The starting design was a 118-residue nanobody directed at a putative zinc ribbon domain-containing protein from Chloroflexota, possibly one domain of it. Every structure and outcome here came from computer prediction, and none was measured at the bench.

Target sequence: MTSPAAPVCQSCAMPMTKTEEHGTQADGSVHDEYCTYCYQKGAFVTPDQTMESMADFISSMIPAEAIPEGSDAAATARQTLADLKRWQ

Starting nanobody: QVKLEESGGGLVQAGGSLRLSCAASGSINSLSYVGWFRQAPGKEREFVADIDLMLDKTYYADSVKGRFTIYRDNYKNTVYLQMNSLKPEDTAVYYCNARARFFALDYWGQGTQVTVSS

Backbone model:
């Protein structure tokens, strides 16, 4: 059973299917576009992070079946992050 | 690939208890949630409980809240569902489910039967 398309964090690409997975704005309300691991109280948890360092961080958590043939986890991570708002 | 193996099902009288186990193996670093769904004959599969592996936070369906407890064994990659005060309505095949952190991928076990007799 596959889930319908959930919004993904625009910093790390994690799908956000539960309210608790969303980050928070400065007033504590839910942020629609960033997850709780990346964004809290109106700010990024790691504001100096680069797309490359984020790609390195998530690459070990990419399932083998999501890696395109002829690619690797690191390339898949970079490709996934490249279109996200934080890194544009 | 992630593989999930359930155990612990069986026959129990109403009011009794069972503990289900879900052992995960393979690429388990990729998982964000592990939990349980159940399906009674002729009904849709329904959510029972899961645990967020990063936050160590638990979630329950209203129908099991207060009777079921989900928890994990940190060093054996096993998630447990303690089921207390069982009712005949809890009779179902229970499926372990794991969700990947990224890429919207789910993994499922083959199921374990729980039968609660009156």
């Amino acid at each position: 059973m596959t889930s319908p398309a959930a919004p993904v964090c625009q910093s790390c690409a994690m799908p956000m299917t539960k309210t608790e997975e969303h980050g928070t704005q400065a007033d504590g309300s839910v942020h629609d576009e960033y997850c709780t691991y990346c964004y809290q109280k109106g700010a990024f948890v790691t504001p100096d992070q680069t797309m490359e360092s984020m790609a390195d961080f998530i690459s070990s958590m990419i399932p083998a079946e999501a890696i395109p043939e002829g690619s690797d986890a690191a390339a898949t991570a970079r490709q996934t992050l490249a279109d996200l708002k934080r890194w544009q | 690939q992630v593989k999930l193996e359930e155990s612990g099902g069986g026959l129990v009288q109403a009011g009794g208890s069972l503990r289900l186990s879900c052992a995960a193996s393979g690429s388990i670093n990729s998982l964000s949630y592990v939990g349980w769904f159940r399906q009674a004959p002729g009904k849709e599969r329904e959510f029972v409980a899961d645990i967020d592996l990063m936050l160590d936070k638990t979630y329950y369906a209203d129908s099991v809240k207060g009777r079921f407890t989900i928890y994990r064994d940190n060093y054996k990659n096993t998630v447990y569902l303690q089921m207390n005060s069982l009712k005949p309505e809890d009779t179902a095949v229970y499926y372990c489910n794991a969700r990947a952190r990224f890429f919207a991928l789910d993994y499922w076990g083959q199921g374990t039967q729980v039968t609660v007799s009156s």

Numbering ran sequentially along each chain, without an antibody scheme. The binder's CDR3 loop laid Phe102 against target Cys12, Ala13, Met14, Ile58 and Met61, and Phe103 against target Ile62, Pro63, Ala66 and Thr76. CDR1 and CDR2 covered a more polar patch, where binder Tyr33 hydrogen-bonded to target Glu21 and binder Asp50 formed a salt bridge with target Lys18. This design was the first template, the best so far on which each candidate was built and against which it was judged.

Candidate 1 changed lysine 57 to aspartate and phenylalanine 103 to glutamine, and underperformed in silico. It could not be placed reliably on the target. Plausibly, aspartate was repelled by target Glu20, while polar glutamine suited the largely hydrophobic surface around target Ile62 poorly.

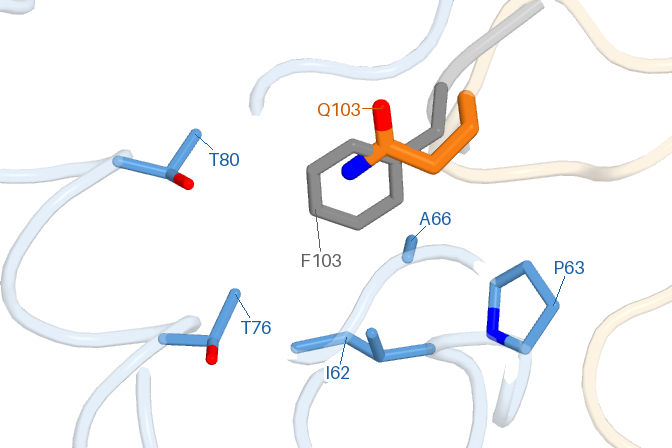
Phenylalanine 103 to glutamine near target Ile62, Pro63 and Ala66, with the old side chain gray, the new one orange and target residues blue. In every panel, a dashed line is a polar contact in that particular model; the discussion ignores those that don't recur across predictions.

Candidate 2, with lysine 57 to histidine, arginine 99 to leucine and tyrosine 107 to histidine, was predicted to bind more weakly. Its position was uncertain. Leucine could not reproduce the arginine's salt bridge to target Glu21, and histidine may have fallen short of target Glu65, the tyrosine's hydrogen-bond partner.

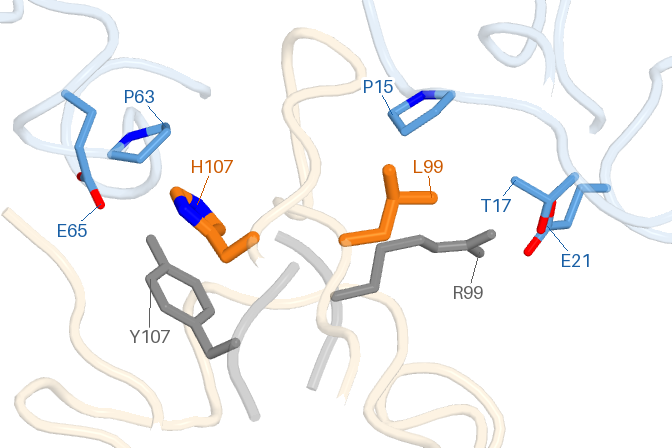
Arginine 99 to leucine and tyrosine 107 to histidine, with target Thr17, Glu21 and Glu65.

Mutating tyrosine 33 to histidine and phenylalanine 103 to isoleucine made candidate 3 a weaker expected binder. No dependable complex emerged. The shorter histidine may have missed the tyrosine's hydrogen bond to target Glu21.

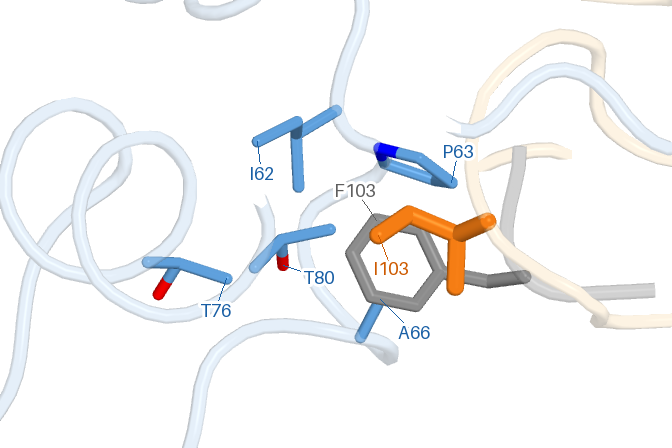
Phenylalanine 103 to isoleucine beside target Ile62, Pro63, Ala66 and Thr76.

Candidate 4 carried serine 30 to threonine and phenylalanine 102 to tyrosine, and was predicted to bind more tightly. Threonine, larger by a methyl group, reached target Met61 as well as Pro63, while tyrosine kept the old ring's neighbours. Binder Asn29 also gained a hydrogen bond to the backbone of target Ser60. This became the template.

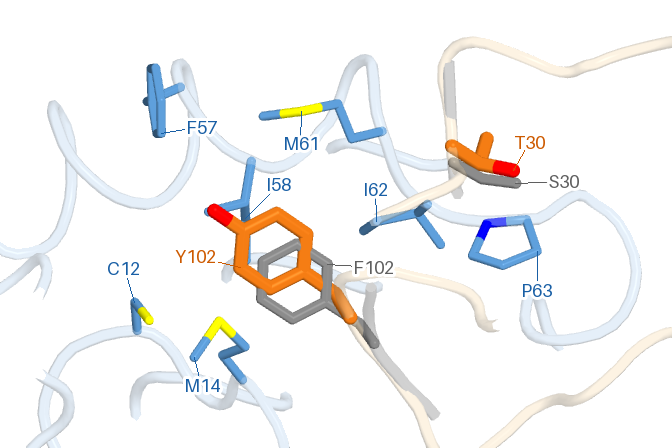
Phenylalanine 102 to tyrosine and serine 30 to threonine, with target Cys12, Met14, Met61 and Pro63.

Candidate 5 combined threonine 30 to leucine, tyrosine 59 to arginine and arginine 99 to isoleucine, and underperformed badly in silico. Its placement was unreliable. Isoleucine could not bond to target Thr17 or Glu21, and the mutation at 59 replaced a ring lying against target Lys18 with a like charge.

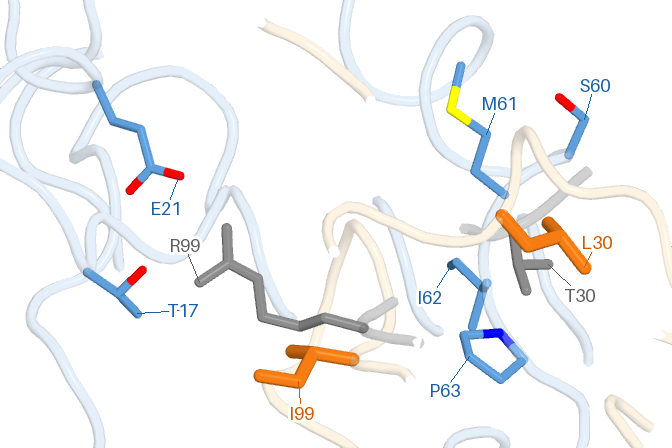
Threonine 30 to leucine and arginine 99 to isoleucine, with target Thr17, Glu21, Met61 and Pro63.

With serine 32 to arginine, aspartate 52 to tyrosine and arginine 101 to tyrosine, candidate 6 outperformed the template in silico. Where serine had been idle, arginine touched target Pro15, hydrogen-bonded to Thr17 and paired with Glu21. Binder Tyr52 traded a hydrogen bond to target Tyr37 for contact with Lys18 and Glu21, perhaps also easing repulsion from that glutamate. Binder Tyr101 spanned target Met14 and Met61. Although binder Tyr33 lost its contacts, all three mutations were carried forward.

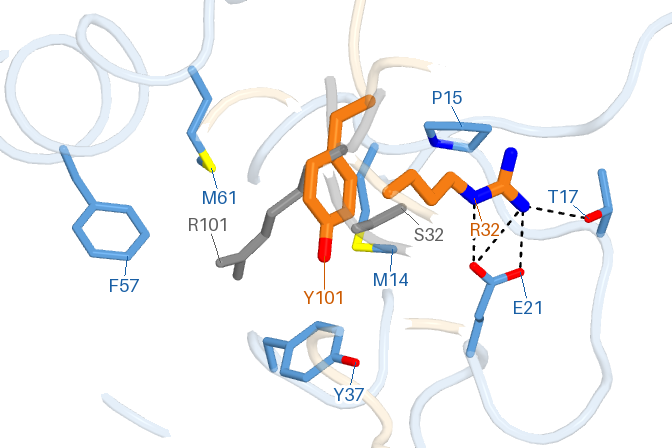
Arginine 101 to tyrosine and serine 32 to arginine, with target Met14, Pro15, Thr17, Glu21 and Met61.

Candidate 7 changed tyrosine 52 to arginine, tyrosine 102 to phenylalanine and leucine 105 to phenylalanine, and was expected to be a much weaker binder. No clear binding mode appeared. In the template, binder Tyr102 had come to hydrogen-bond with the backbone of target Cys12, so losing its hydroxyl may have mattered.

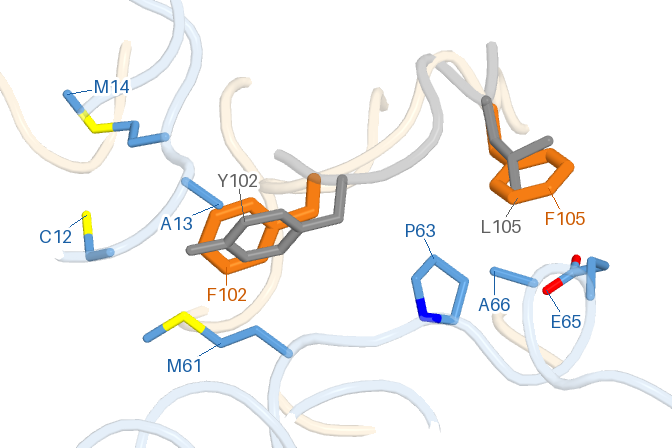
Tyrosine 102 and leucine 105 each to phenylalanine, with target Cys12, Met14, Pro63 and Glu65.

Lysine 57 to isoleucine, arginine 99 to glutamate and leucine 105 to valine gave candidate 8 tighter predicted binding. Isoleucine settled against target Glu20, which lysine had only grazed, and binder Leu55 gained contact with target Tyr37. Valine kept target Pro63 but gave up Glu65. Position 99, already disengaged in the template, stayed so. These modest shifts left the gain largely unexplained, but the candidate became the template.

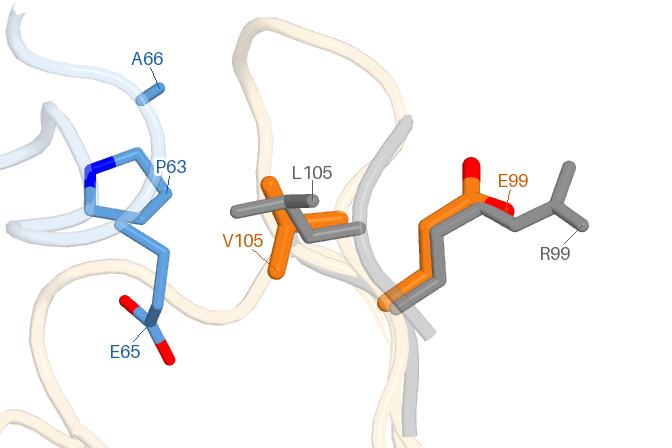
Leucine 105 to valine and arginine 99 to glutamate, with target Pro63, Glu65 and Ala66.

Candidate 9, with arginine 32 to lysine, tyrosine 52 to asparagine and phenylalanine 103 to glycine, roughly matched the template in silico. Lysine preserved the salt bridge to target Glu21, asparagine bonded to target Tyr37, and binder Tyr33 re-engaged. These may have offset glycine's near-complete loss of contact with target Ile62, Ala66 and Thr76. The template was retained.

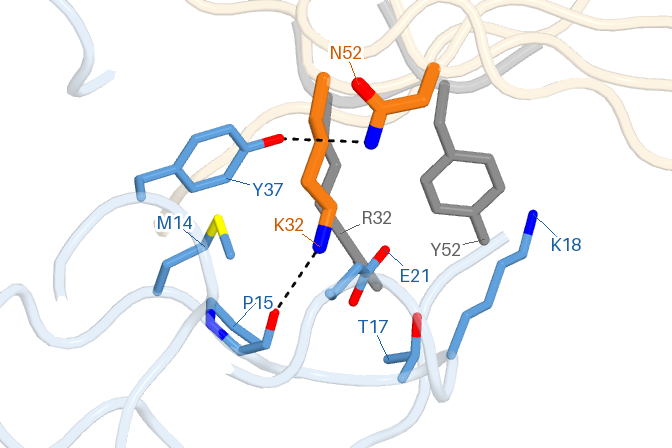
Arginine 32 to lysine and tyrosine 52 to asparagine, with target Pro15, Lys18, Glu21 and Tyr37.

Candidate 10 introduced asparagine 29 to serine, arginine 32 to histidine and tyrosine 59 to leucine, and was predicted to bind far more weakly. Its orientation was unresolved. The mutations put at risk the template's polar links to target Ser60, Glu21 and Glu20, respectively.

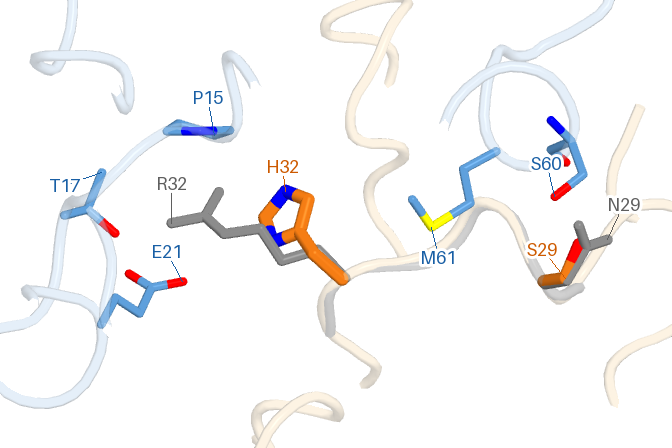
Arginine 32 to histidine and asparagine 29 to serine, overlaid on the template's pose near target Thr17, Glu21 and Ser60.

Candidate 11 brought arginine 32 to methionine, tyrosine 52 to asparagine and aspartate 106 to glutamate, and was expected to be a stronger binder. Methionine lay against target Pro15 and Glu21 without a salt bridge, while binder Asn52 and Tyr33 both hydrogen-bonded to that glutamate. Neutral donors could apparently stand in for the charge. Position 106 stayed clear of the target. All three mutations entered the template.

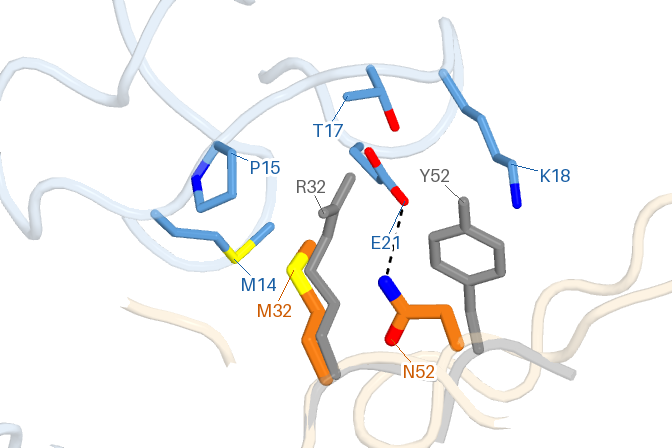
Arginine 32 to methionine and tyrosine 52 to asparagine, with target Pro15, Lys18 and Glu21.

Threonine 30 to serine, tyrosine 102 to phenylalanine and valine 105 to leucine left candidate 12 with much weaker predicted binding. Serine kept the same neighbours and leucine regained target Glu65. However, phenylalanine lost the bond to target Cys12 and shifted toward Ile62 and Thr80, and binder Asn29 let go of target Ser60. New hydrophobic contacts seemingly could not replace these backbone hydrogen bonds.

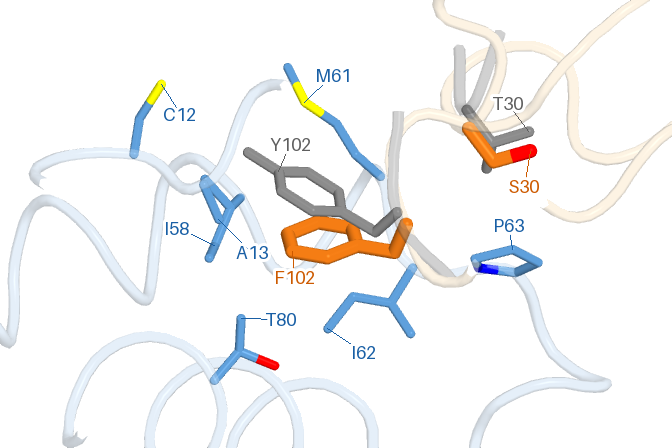
Tyrosine 102 to phenylalanine and threonine 30 to serine, with target Cys12, Met61, Ile62 and Thr80.

Candidate 13, carrying asparagine 29 to aspartate, aspartate 50 to tyrosine and tyrosine 101 to histidine, underperformed heavily in silico. It found no trustworthy placement. Aspartate lacked asparagine's side-chain hydrogen-bond donor for target Ser60, and tyrosine could not form the salt bridge to target Lys18.

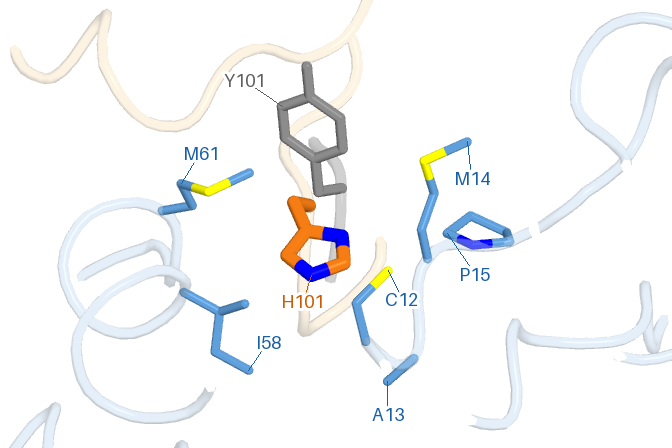
Tyrosine 101 to histidine, superimposed on the template's pose beside target Met14 and Met61.

Candidate 14 changed asparagine 29 to arginine, tyrosine 101 to serine and phenylalanine 103 to tyrosine, and was expected to be a far weaker binder. Arginine still bonded to target Ser60, and the new tyrosine added a bond to target Thr80. Serine, though, left target Met14 and only brushed Met61, making lost hydrophobic cover a likely cost.

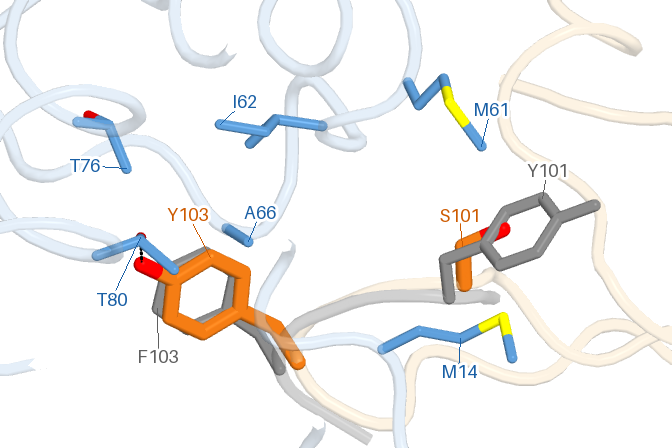
Phenylalanine 103 to tyrosine and tyrosine 101 to serine, with target Met14, Met61, Ile62 and Thr80.

With tyrosine 33 to asparagine, aspartate 50 to tryptophan and tyrosine 102 to isoleucine, candidate 15 was predicted to bind much more weakly. Asparagine held target Glu21 but lost Thr17 and Lys18. Tryptophan touched that lysine without pairing its charge. Isoleucine reached only target Ala13 and Ile62, abandoning most of the ring's site.

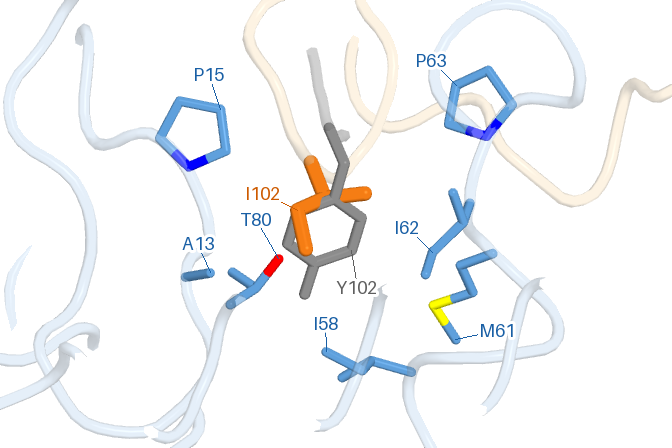
Tyrosine 102 to isoleucine among target Ala13, Ile58, Met61 and Ile62.

Candidate 16 combined threonine 30 to tyrosine, aspartate 50 to tryptophan and leucine 55 to methionine, and fell far below the template in silico. The complex was poorly defined. The charge partner of target Lys18 was again missing, and tyrosine may have crowded target Met61 and Pro63.

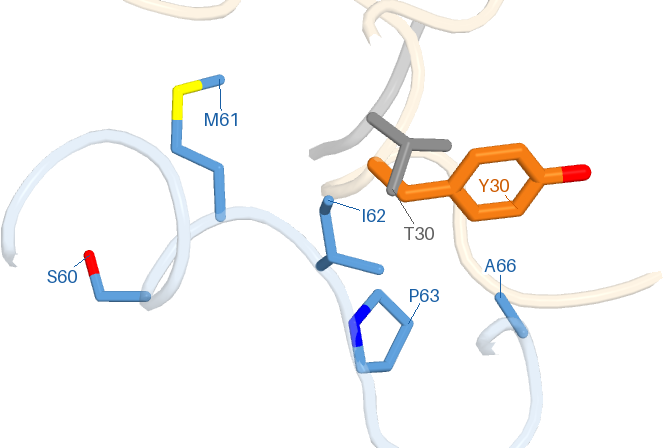
Threonine 30 to tyrosine near target Ser60, Met61 and Pro63.

Isoleucine 57 to tryptophan and tyrosine 59 to aspartate made candidate 17 a weaker expected binder. The bulkier tryptophan still met only target Glu20. Aspartate lost the tyrosine's hydrogen bond to that residue and scarcely reached target Lys18, despite its opposite charge.

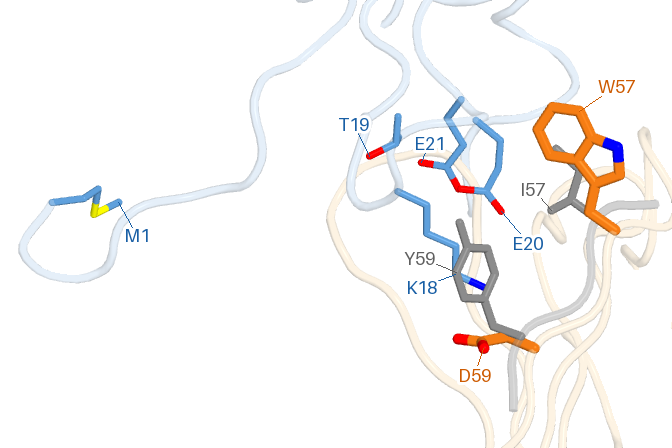
Tyrosine 59 to aspartate and isoleucine 57 to tryptophan, with target Lys18 and Glu20.

Candidate 18, with tyrosine 59 to phenylalanine and tyrosine 101 to tryptophan, underperformed in silico. Tryptophan kept target Met14 and Met61 and added Tyr37. Phenylalanine stayed against target Lys18 but lost Glu20, suggesting that the hydroxyl at 59 was useful.

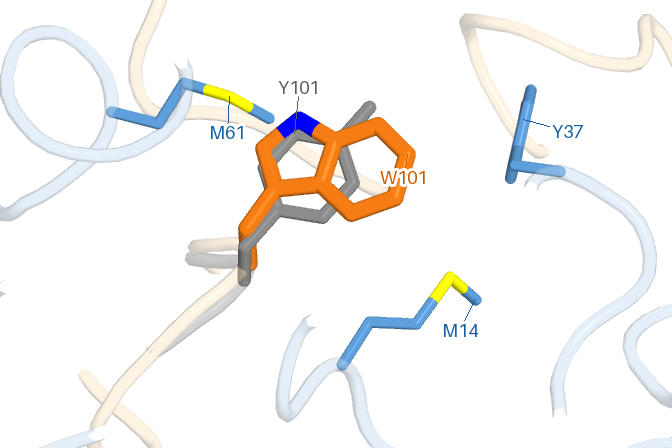
Tyrosine 101 to tryptophan beside target Met14, Tyr37 and Met61.

Candidate 19 changed methionine 32 to serine, tyrosine 101 to arginine and tyrosine 102 to phenylalanine, and was predicted to bind far more weakly. Serine fell out of contact, arginine lost target Met14, and phenylalanine could not hydrogen-bond to target Cys12. The bonds from binder Asn29 to target Ser60 and binder Tyr107 to target Glu65 also disappeared.

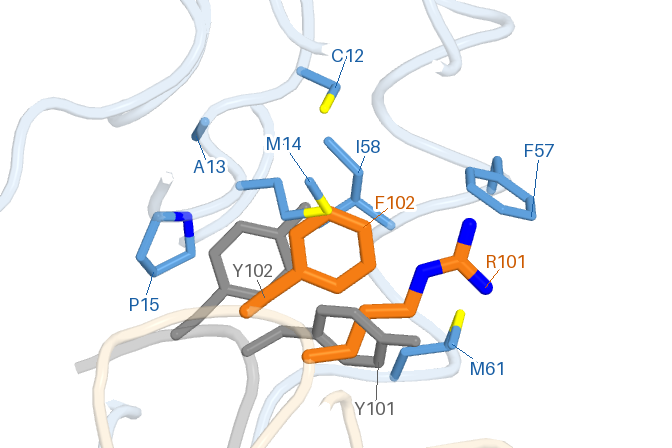
Tyrosine 102 to phenylalanine and tyrosine 101 to arginine, with target Cys12, Met14, Ile58 and Met61.

The best design was candidate 11, which accumulated the surviving mutations of candidates 4, 6 and 8. Its interface was confidently modelled, and it was expected to be a far stronger binder than the start.

Final nanobody: QVKLEESGGGLVQAGGSLRLSCAASGSINTLMYVGWFRQAPGKEREFVADINLMLDITYYADSVKGRFTIYRDNYKNTVYLQMNSLKPEDTAVYYCNAEAYYFAVEYWGQGTQVTVSS

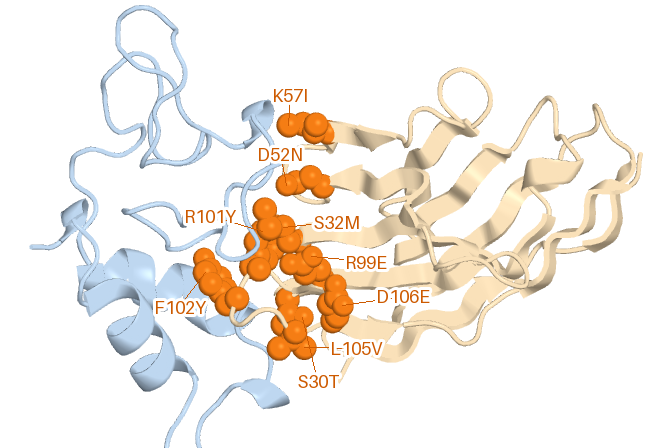
The final complex, with the target pale blue, the binder pale orange and side chains differing from the start as orange spheres.

Because mutations always came in groups, the preferences at single positions remained inferences. On the target's hydrophobic face, the predictions favored binder Tyr101 across Met14 and Met61, and binder Tyr102 among Ala13, Met14, Ile58 and Met61, hydrogen-bonded to the Cys12 backbone. They favored modest side chains, binder Thr30 and Val105, against target Pro63, with binder Asn29 bonded to target Ser60 and binder Tyr107 to target Glu65. Binder Phe103 covered target Ile62, although one candidate held level without it.

On the polar face, the predictions favored binder Asp50 opposite target Lys18, the neutral donors Tyr33 and Asn52 for target Glu21, and binder Tyr59 for target Glu20, flanked by the binder's nonpolar Met32, Leu55 and Ile57. They disfavored candidates that lost the hydroxyl at binder position 59 or 102, replaced the acid at 50 or the asparagine at 29, enlarged position 30 beyond threonine, or put a small or charged residue at 101.